# Mutational analysis of a minibinder against an AbiEii/AbiGii toxin family protein

The target was a nucleotidyl transferase AbiEii/AbiGii toxin family protein from Bacteria candidate phyla.

Target sequence: MGKVPELFVPTVCLLAQKLNRGLYAIRGTASLVLQGLDFNVSDIDVICDKDTALLCNVLLNEFVVSPVIYSESSKFKSYFGKFKVNGLDVEIYGDWQIKDSKGEWSKVFDGNERKELSLNNTSTYVTTIDSELFMYMFMQRWNVYHKIKRELEQLNSPQLGLF

Starting minibinder: DDDDDSSSATLRAIRQVLRLLLRAARKYDGDPDDELLEDVKKFLRKLSKYFKVSYEEILEIFRRLAR

Computed backbone of the complex, before any changes:
């Protein structure tokens, strides 16, 4: 496991508890690390549907840095907000779309391609690794894409275990 | 959109986020209870600071939409 903040797991659990009735998933390197891949984590990204993102303004109100509102850049559009939780930056992306290399918007990423984990007795949803590969491909983050592929092969190969 | 006035665009943004929040809250937990309503009021104060619009004006917009 790569380097993670000291309060990483408690913070993920807090987010899971606050968002438990909504459609959400922890995504990015946080999701990958929670699934046993070797990545460093500095921030926590959450994808969710529009309604769950907007509810973060209320459910996470004490942590708000920038409220969740509709935001569009040259590369992303989403219901986007910034939070600070236990000293960690947390970013919320509701109904997130990514612009590809041809200038076309992706499908909506709303967290529905997710997997349930039990983290310190807390039900926690993370993105599936396949959905992360797809998102990193769409963002043209090929180094991350290929690292995920290599990590999966090493994780699933019993002959690499010298123990 | 329909005008370039930043003040009008700001109030439109506030109205839209509040409209969507009310819809989301009703779907998420059914009928809002007193605890949820108090958390909403705390959020309205943060919106006031973020957009530099008075809390009373934001609260009035919210009340009209919640009707």
């Amino acid at each position: 496991m790569g380097k993670v903040p000291e309060l990483f797991v408690p913070t993920v659990c807090l987010l899971a508890q606050k968002l438990n009735r909504g459609l959400y998933a922890i995504r990015g390197t946080a999701s990958l690390v929670l699934q046993g891949l070797d990545f460093n984590v500095s921030d926590i990204d959450v994808i969710c549907d529009k309604d769950t993102a907007l509810l973060c303004n209320v459910l996470l109100n004490e942590f708000v840095v920038s409220p969740v509102i509709y935001s569009e850049s040259s590369k992303f559009k989403s219901y986007f907000g910034k939070f600070k939780v236990n000293g960690l930056d947390v970013e919320i992306y509701g109904d997130w779309q990514i612009k590809d290399s041809k200038g076309e918007w992706s499908k909506v990423f709303d967290g529905n391609e997710r997997k349930e984990l039990s983290l310190n007795n807390t039900s926690t949803y993370v993105t599936t690794i396949d959905s992360e590969l797809f998102m990193y491909m769409f963002m043209q983050r090929w180094n991350v894409y290929h690292k995920i592929k290599r990590e999966l092969e090493q994780l699933n190969s019993p002959q690499l275990g010298l123990f | 959109d329909d005008d370039d006035d930043s003040s009008s665009a700001t109030l439109r943004a506030i109205r839209q986020v509040l409209r969507l929040l009310l819809r989301a809250a009703r779907k998420y937990d059914g009928d809002p209870d007193d605890e949820l309503l108090e958390d909403v009021k705390k959020f309205l104060r943060k919106l006031s600071k973020y957009f530099k619009v008075s809390y009373e004006e934001i609260l009035e917009i919210f009340r009209r939409l919640a009707r």

All structures and changes in binding described here were computed rather than measured.

## 1. L21A+A25S

Predicted affinity for L21A+A25S declined from that of the starting design, the first reference. In the binder's first helix, Leu21 had rested against target Leu55 and Val58, while Ala25 grazed Leu55. The mutant could not be placed reliably on the target. Lost nonpolar surface was a plausible cause, although the two mutations were not separated.

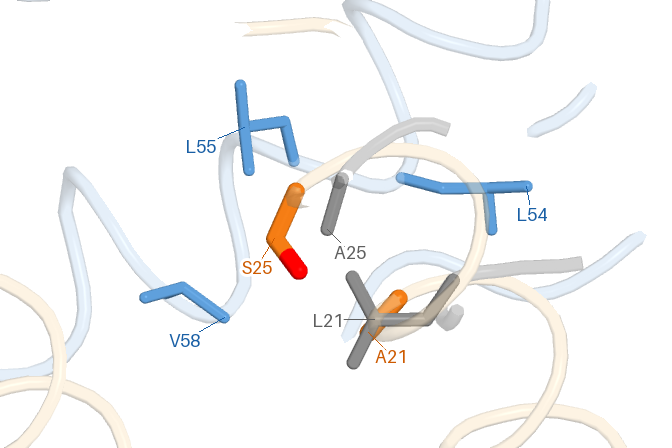
Close-up of L21A+A25S with target Leu54, Leu55 and Val58, showing old side chains in gray, new ones in orange and target residues in blue. Throughout, dashed lines are the polar contacts of just the one model drawn; a bond that most other predictions lack is treated as absent in the text.

## 2. L47V

L47V was predicted to weaken binding. Leu47, in the binder's second helix, had only brushed target Pro67, and the valine design had no dependable binding arrangement. Valine's shorter reach and lower helix propensity may both have mattered.

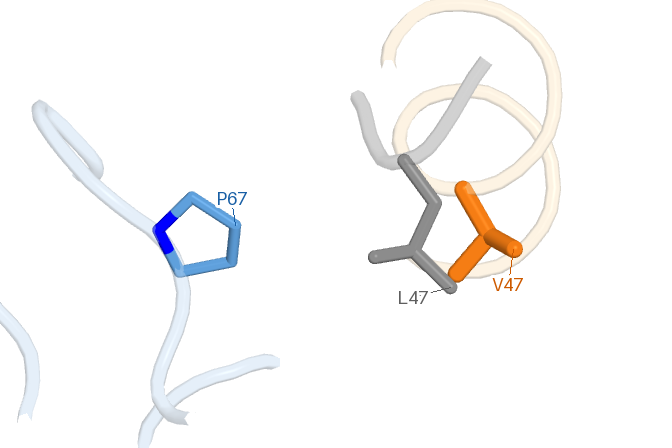
L47V shown with target Pro67.

## 3. L21Y

Introducing L21Y into the reference loosened its modelled grip on the target. No well-defined complex emerged, suggesting that a bulky ring with a polar hydroxyl fitted poorly where leucine had met target Leu55 and Val58.

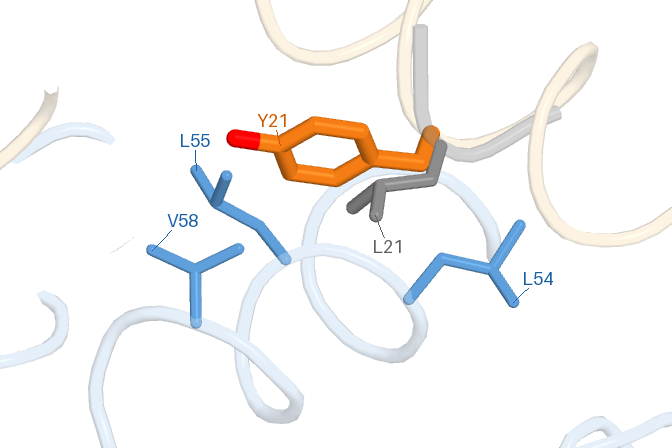
L21Y shown with target Leu54, Leu55 and Val58.

## 4. L20E

Relative to the reference, L20E was predicted to favor complex formation. Leu20, in the first helix, had lain against target Leu54 and Tyr79. Glutamate gave up Leu54 but stayed against Tyr79 and hydrogen-bonded to it, so this site apparently accommodated a long polar side chain. Binder Tyr28 also gained a backbone hydrogen bond to target Arg21 while losing contact with Gly22. This design became the reference.

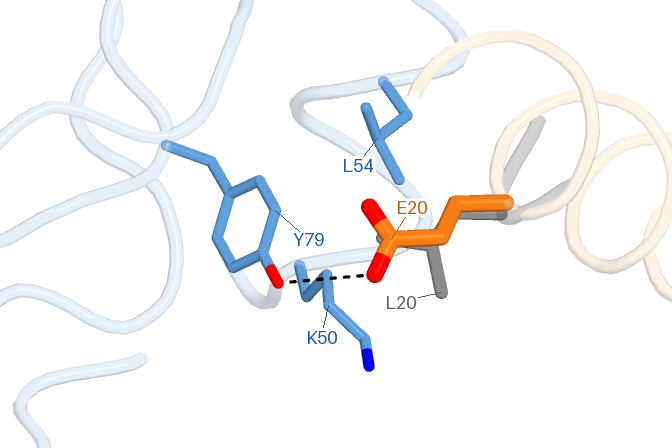
L20E shown with target Lys50, Leu54 and Tyr79.

## 5. E20S

With E20S, computed affinity fell far below that of the reference, and the binder's placement became uncertain. Serine was probably too short to reach target Tyr79, which both leucine and glutamate had touched.

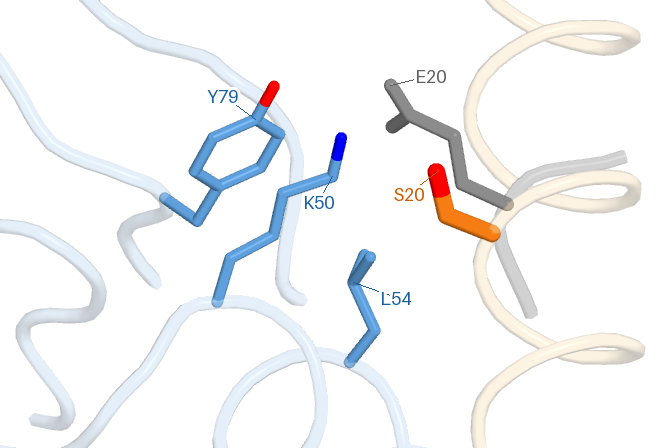
E20S shown with target Lys50, Leu54 and Tyr79.

## 6. A24V+D39A

A24V+D39A strengthened predicted binding. In the first helix, Val24 kept alanine's contacts with target Asp51 and Leu55 and added Leu54. In the second, Ala39 only skimmed target Val58 and Asn61, where aspartate had leaned on the former and hydrogen-bonded to the latter.

Elsewhere, binder Glu20 gained contact with target Leu54 but lost its hydrogen bond to Tyr79, binder Tyr50 reached Ser66, and binder Leu21 left Leu55. Fuller nonpolar packing by valine may have helped, but neither mutation was tested alone. Both were carried forward.

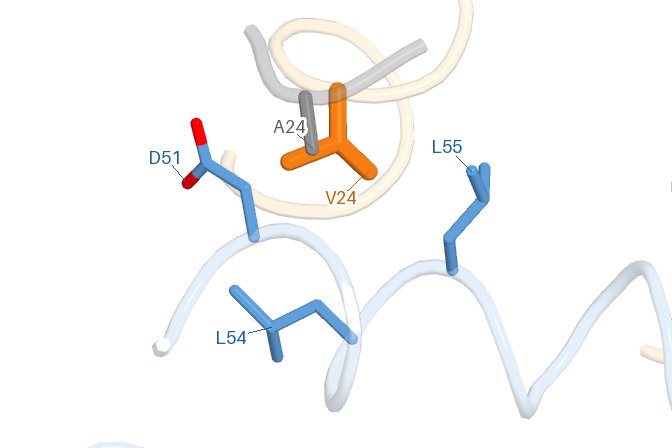
A24V shown with target Asp51, Leu54 and Leu55.

## 7. K52G

Adding K52G left the modelled hold on the target essentially unchanged. Neither lysine nor glycine at this binder loop position made a persistent target contact, and the mutation was not kept.

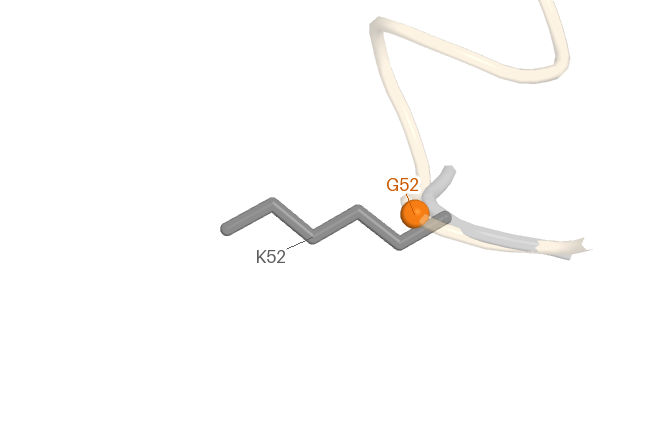
Close-up of K52G, with no target residue near enough to be drawn.

## 8. A39L

Compared with the reference, A39L appeared to disfavor the predicted complex. Leucine pressed against target Val58, which alanine had only grazed, and lost the slight contact with Asn61. These contacts did not explain the decline, and Ala39 was retained.

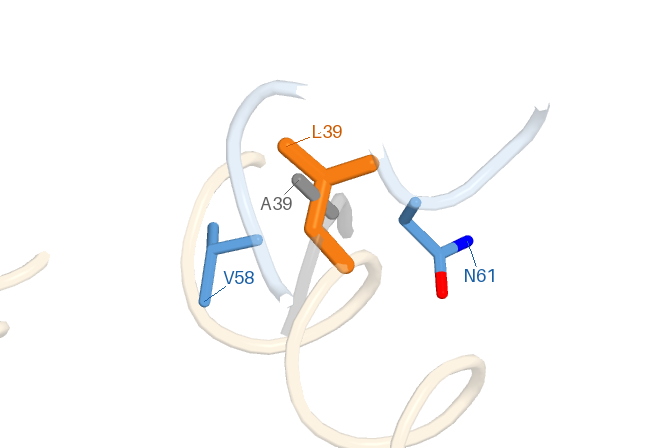
A39L shown with target Val58 and Asn61.

## 9. L21I

Predicted affinity for L21I improved on the reference. The binder side chain exchanged its contact with target Val58 for one with Asn57. Isoleucine has leucine's size and nonpolar character but branches closer to the backbone, so the gain probably reflected shape. This design became the reference.

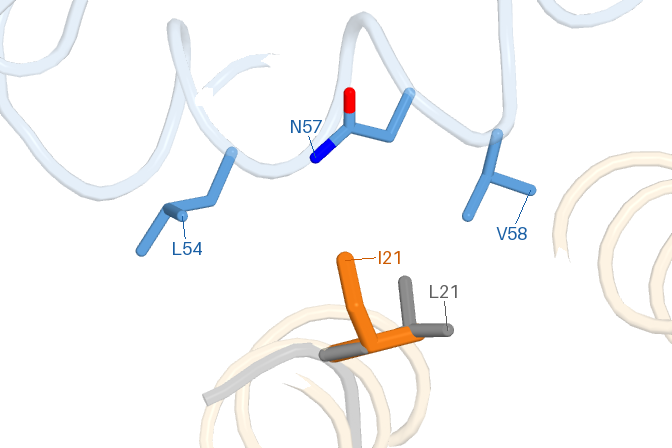
L21I shown with target Leu54, Asn57 and Val58.

## 10. G30L

G30L greatly weakened computed binding. Gly30, in the loop between the binder's first two helices, had made no lasting target contact. Leucine reached target Arg21, but binder Tyr28 lost target Leu59 and binder Val40 lost target Val58. The loop may have needed glycine's backbone freedom to position the flanking helices.

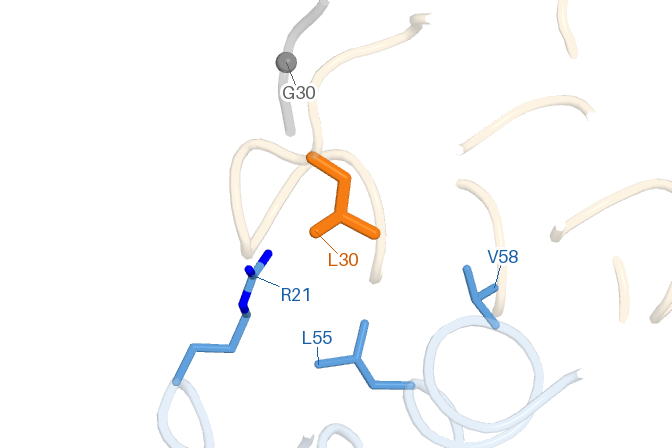
G30L shown with target Arg21, Leu55 and Val58, the old binder laid onto the new pose.

## 11. Y28K+K42R

Placing Y28K+K42R on the reference sharply loosened its predicted grip. Binder Tyr28, at the end of the first helix, had nestled against target Arg21, Leu55 and Leu59, with a backbone hydrogen bond to Arg21. Binder Lys42, in the second helix, had touched target Asn61. The mutant had no trustworthy modelled position. Losing the aromatic ring was a likely contributor, although this design could not apportion the effect.

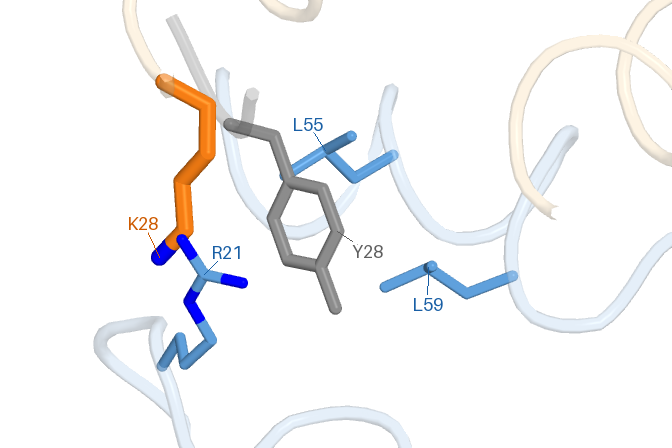
Y28K shown with target Arg21, Leu55 and Leu59, the variant laid onto the earlier design's pose.

## 12. V17L

Relative to the reference, V17L seemed to favor the modelled complex. Both side chains at this first-helix position met target Ile69, while binder Lys42 lost target Asn61 and binder Tyr50 lost Ile69. The contacts offered no clear explanation, though leucine's longer reach or higher helix propensity may have helped. The mutation was carried forward.

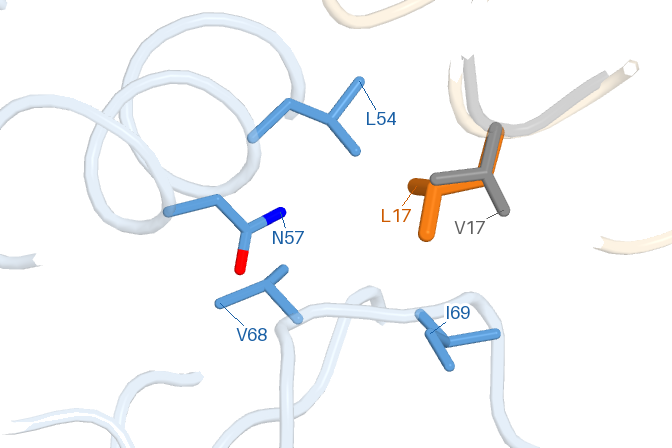
V17L shown with target Leu54, Asn57, Val68 and Ile69.

## 13. K46R

Computed affinity for K46R dropped below that of the reference. Lys46, in the second helix, had hydrogen-bonded to the backbone of target Glu62. Arginine bonded to the backbone of Asn61 instead and lay against Glu62, while binder Tyr28 lost its backbone hydrogen bond to target Arg21. Despite the conserved charge, the larger group may have shifted the binder unfavorably.

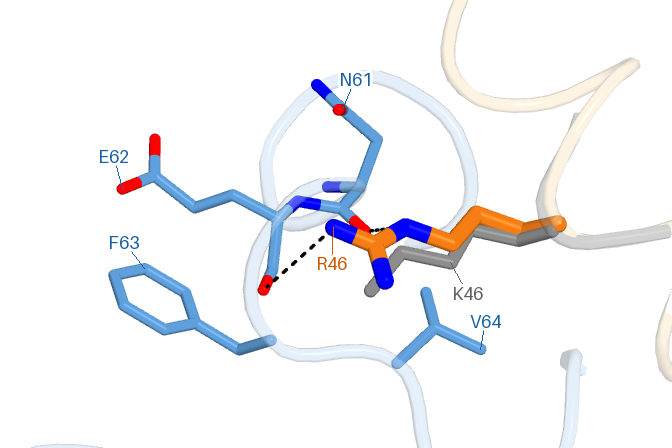
K46R shown with target Asn61, Glu62, Phe63 and Val64.

## 14. Y28K

Y28K alone was predicted to weaken binding. Lysine lost tyrosine's backbone hydrogen bond and its packing against target Arg21, Leu55 and Leu59, and it put a positive charge beside Arg21. Lost packing and repulsion probably both contributed. The decline was smaller than for Y28K+K42R, but the references differed, so the gap could not be assigned to K42R.

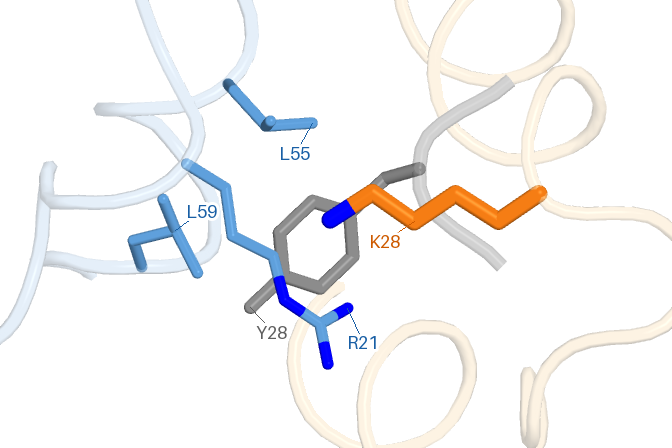
Y28K shown with target Arg21, Leu55 and Leu59.

## 15. A13K

Grafting A13K onto the reference made no appreciable difference to its predicted grip. Neither residue at this first-helix position engaged the target consistently, and alanine was retained.

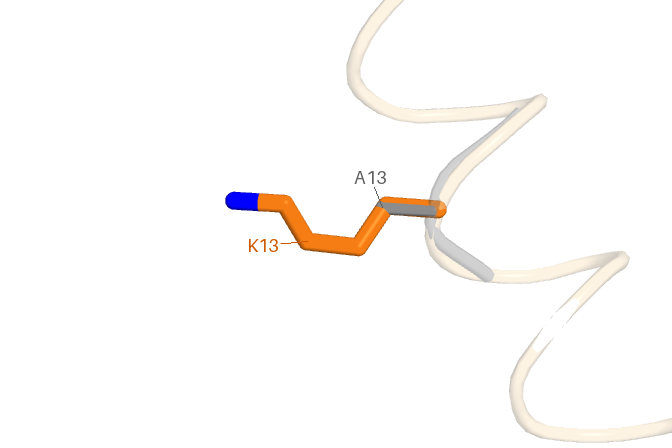
Close-up of A13K, with no target residue near enough to be drawn.

## 16. I21R

Against the reference, I21R was predicted to strongly disfavor complex formation. Binder Ile21 had sat against target Asn57, whereas the arginine design yielded no credible complex. A long, charged side chain was probably ill suited beside target Leu54 and Val58, consistent with the other mutations here favoring a medium-sized aliphatic residue.

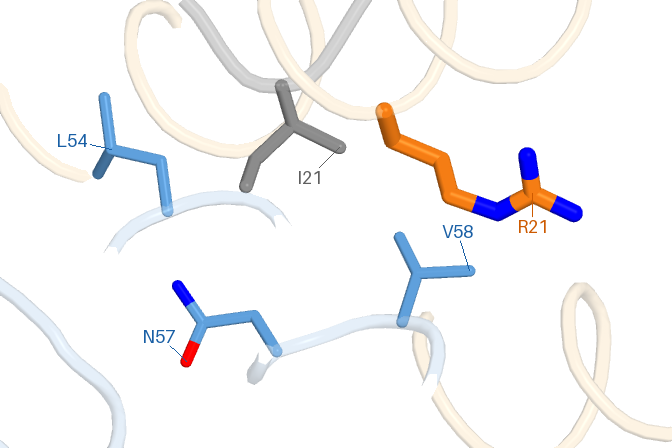
I21R shown with target Leu54, Asn57 and Val58.

## The final design and the target's preferences

The best was design 12, carrying V17L+L20E+L21I+A24V+D39A. Its predicted binding was far better than that of the starting design, and its interface was modelled with confidence.

Final minibinder: DDDDDSSSATLRAIRQLLREILRVARKYDGDPDDELLEAVKKFLRKLSKYFKVSYEEILEIFRRLAR

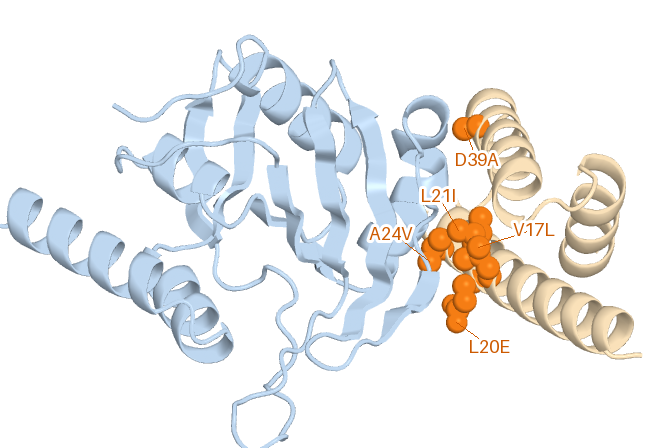
The whole final complex, with the target in pale blue, the binder in pale orange and side chains that differ from the start as orange spheres.

On the binder's first helix, the predictions favored aliphatic residues of moderate size: Leu17 against target Ile69, Ile21 against Asn57, and Val24 (introduced with Ala39) against Asp51, Leu54 and Leu55. They also favored an aromatic Tyr28 over target Arg21, Leu55 and Leu59, and a long side chain at position 20, where glutamate ultimately touched Leu54 and formed a salt bridge with target Lys50. Binder Arg23 and Lys27, both untested, paired with target Asp51, although Arg23 also lay near the like-charged Lys50.

On the second helix, the predictions preferred Lys46 against the backbone of target Glu62 and Leu47 against Pro67. Untested nonpolar and aromatic binder residues completed this face: Val40 met target Val58, Phe43 met Asn57 and Pro67, Tyr50 met Ser66 and Pro67, and Phe51 met Ile69.

The predictions argued against shortening binder positions 20 or 47 and against aromatic or charged residues at 21, and probably alanine there too. They likewise disfavored lysine at 28, arginine at 46, and leucine at 39 or in place of the loop's Gly30.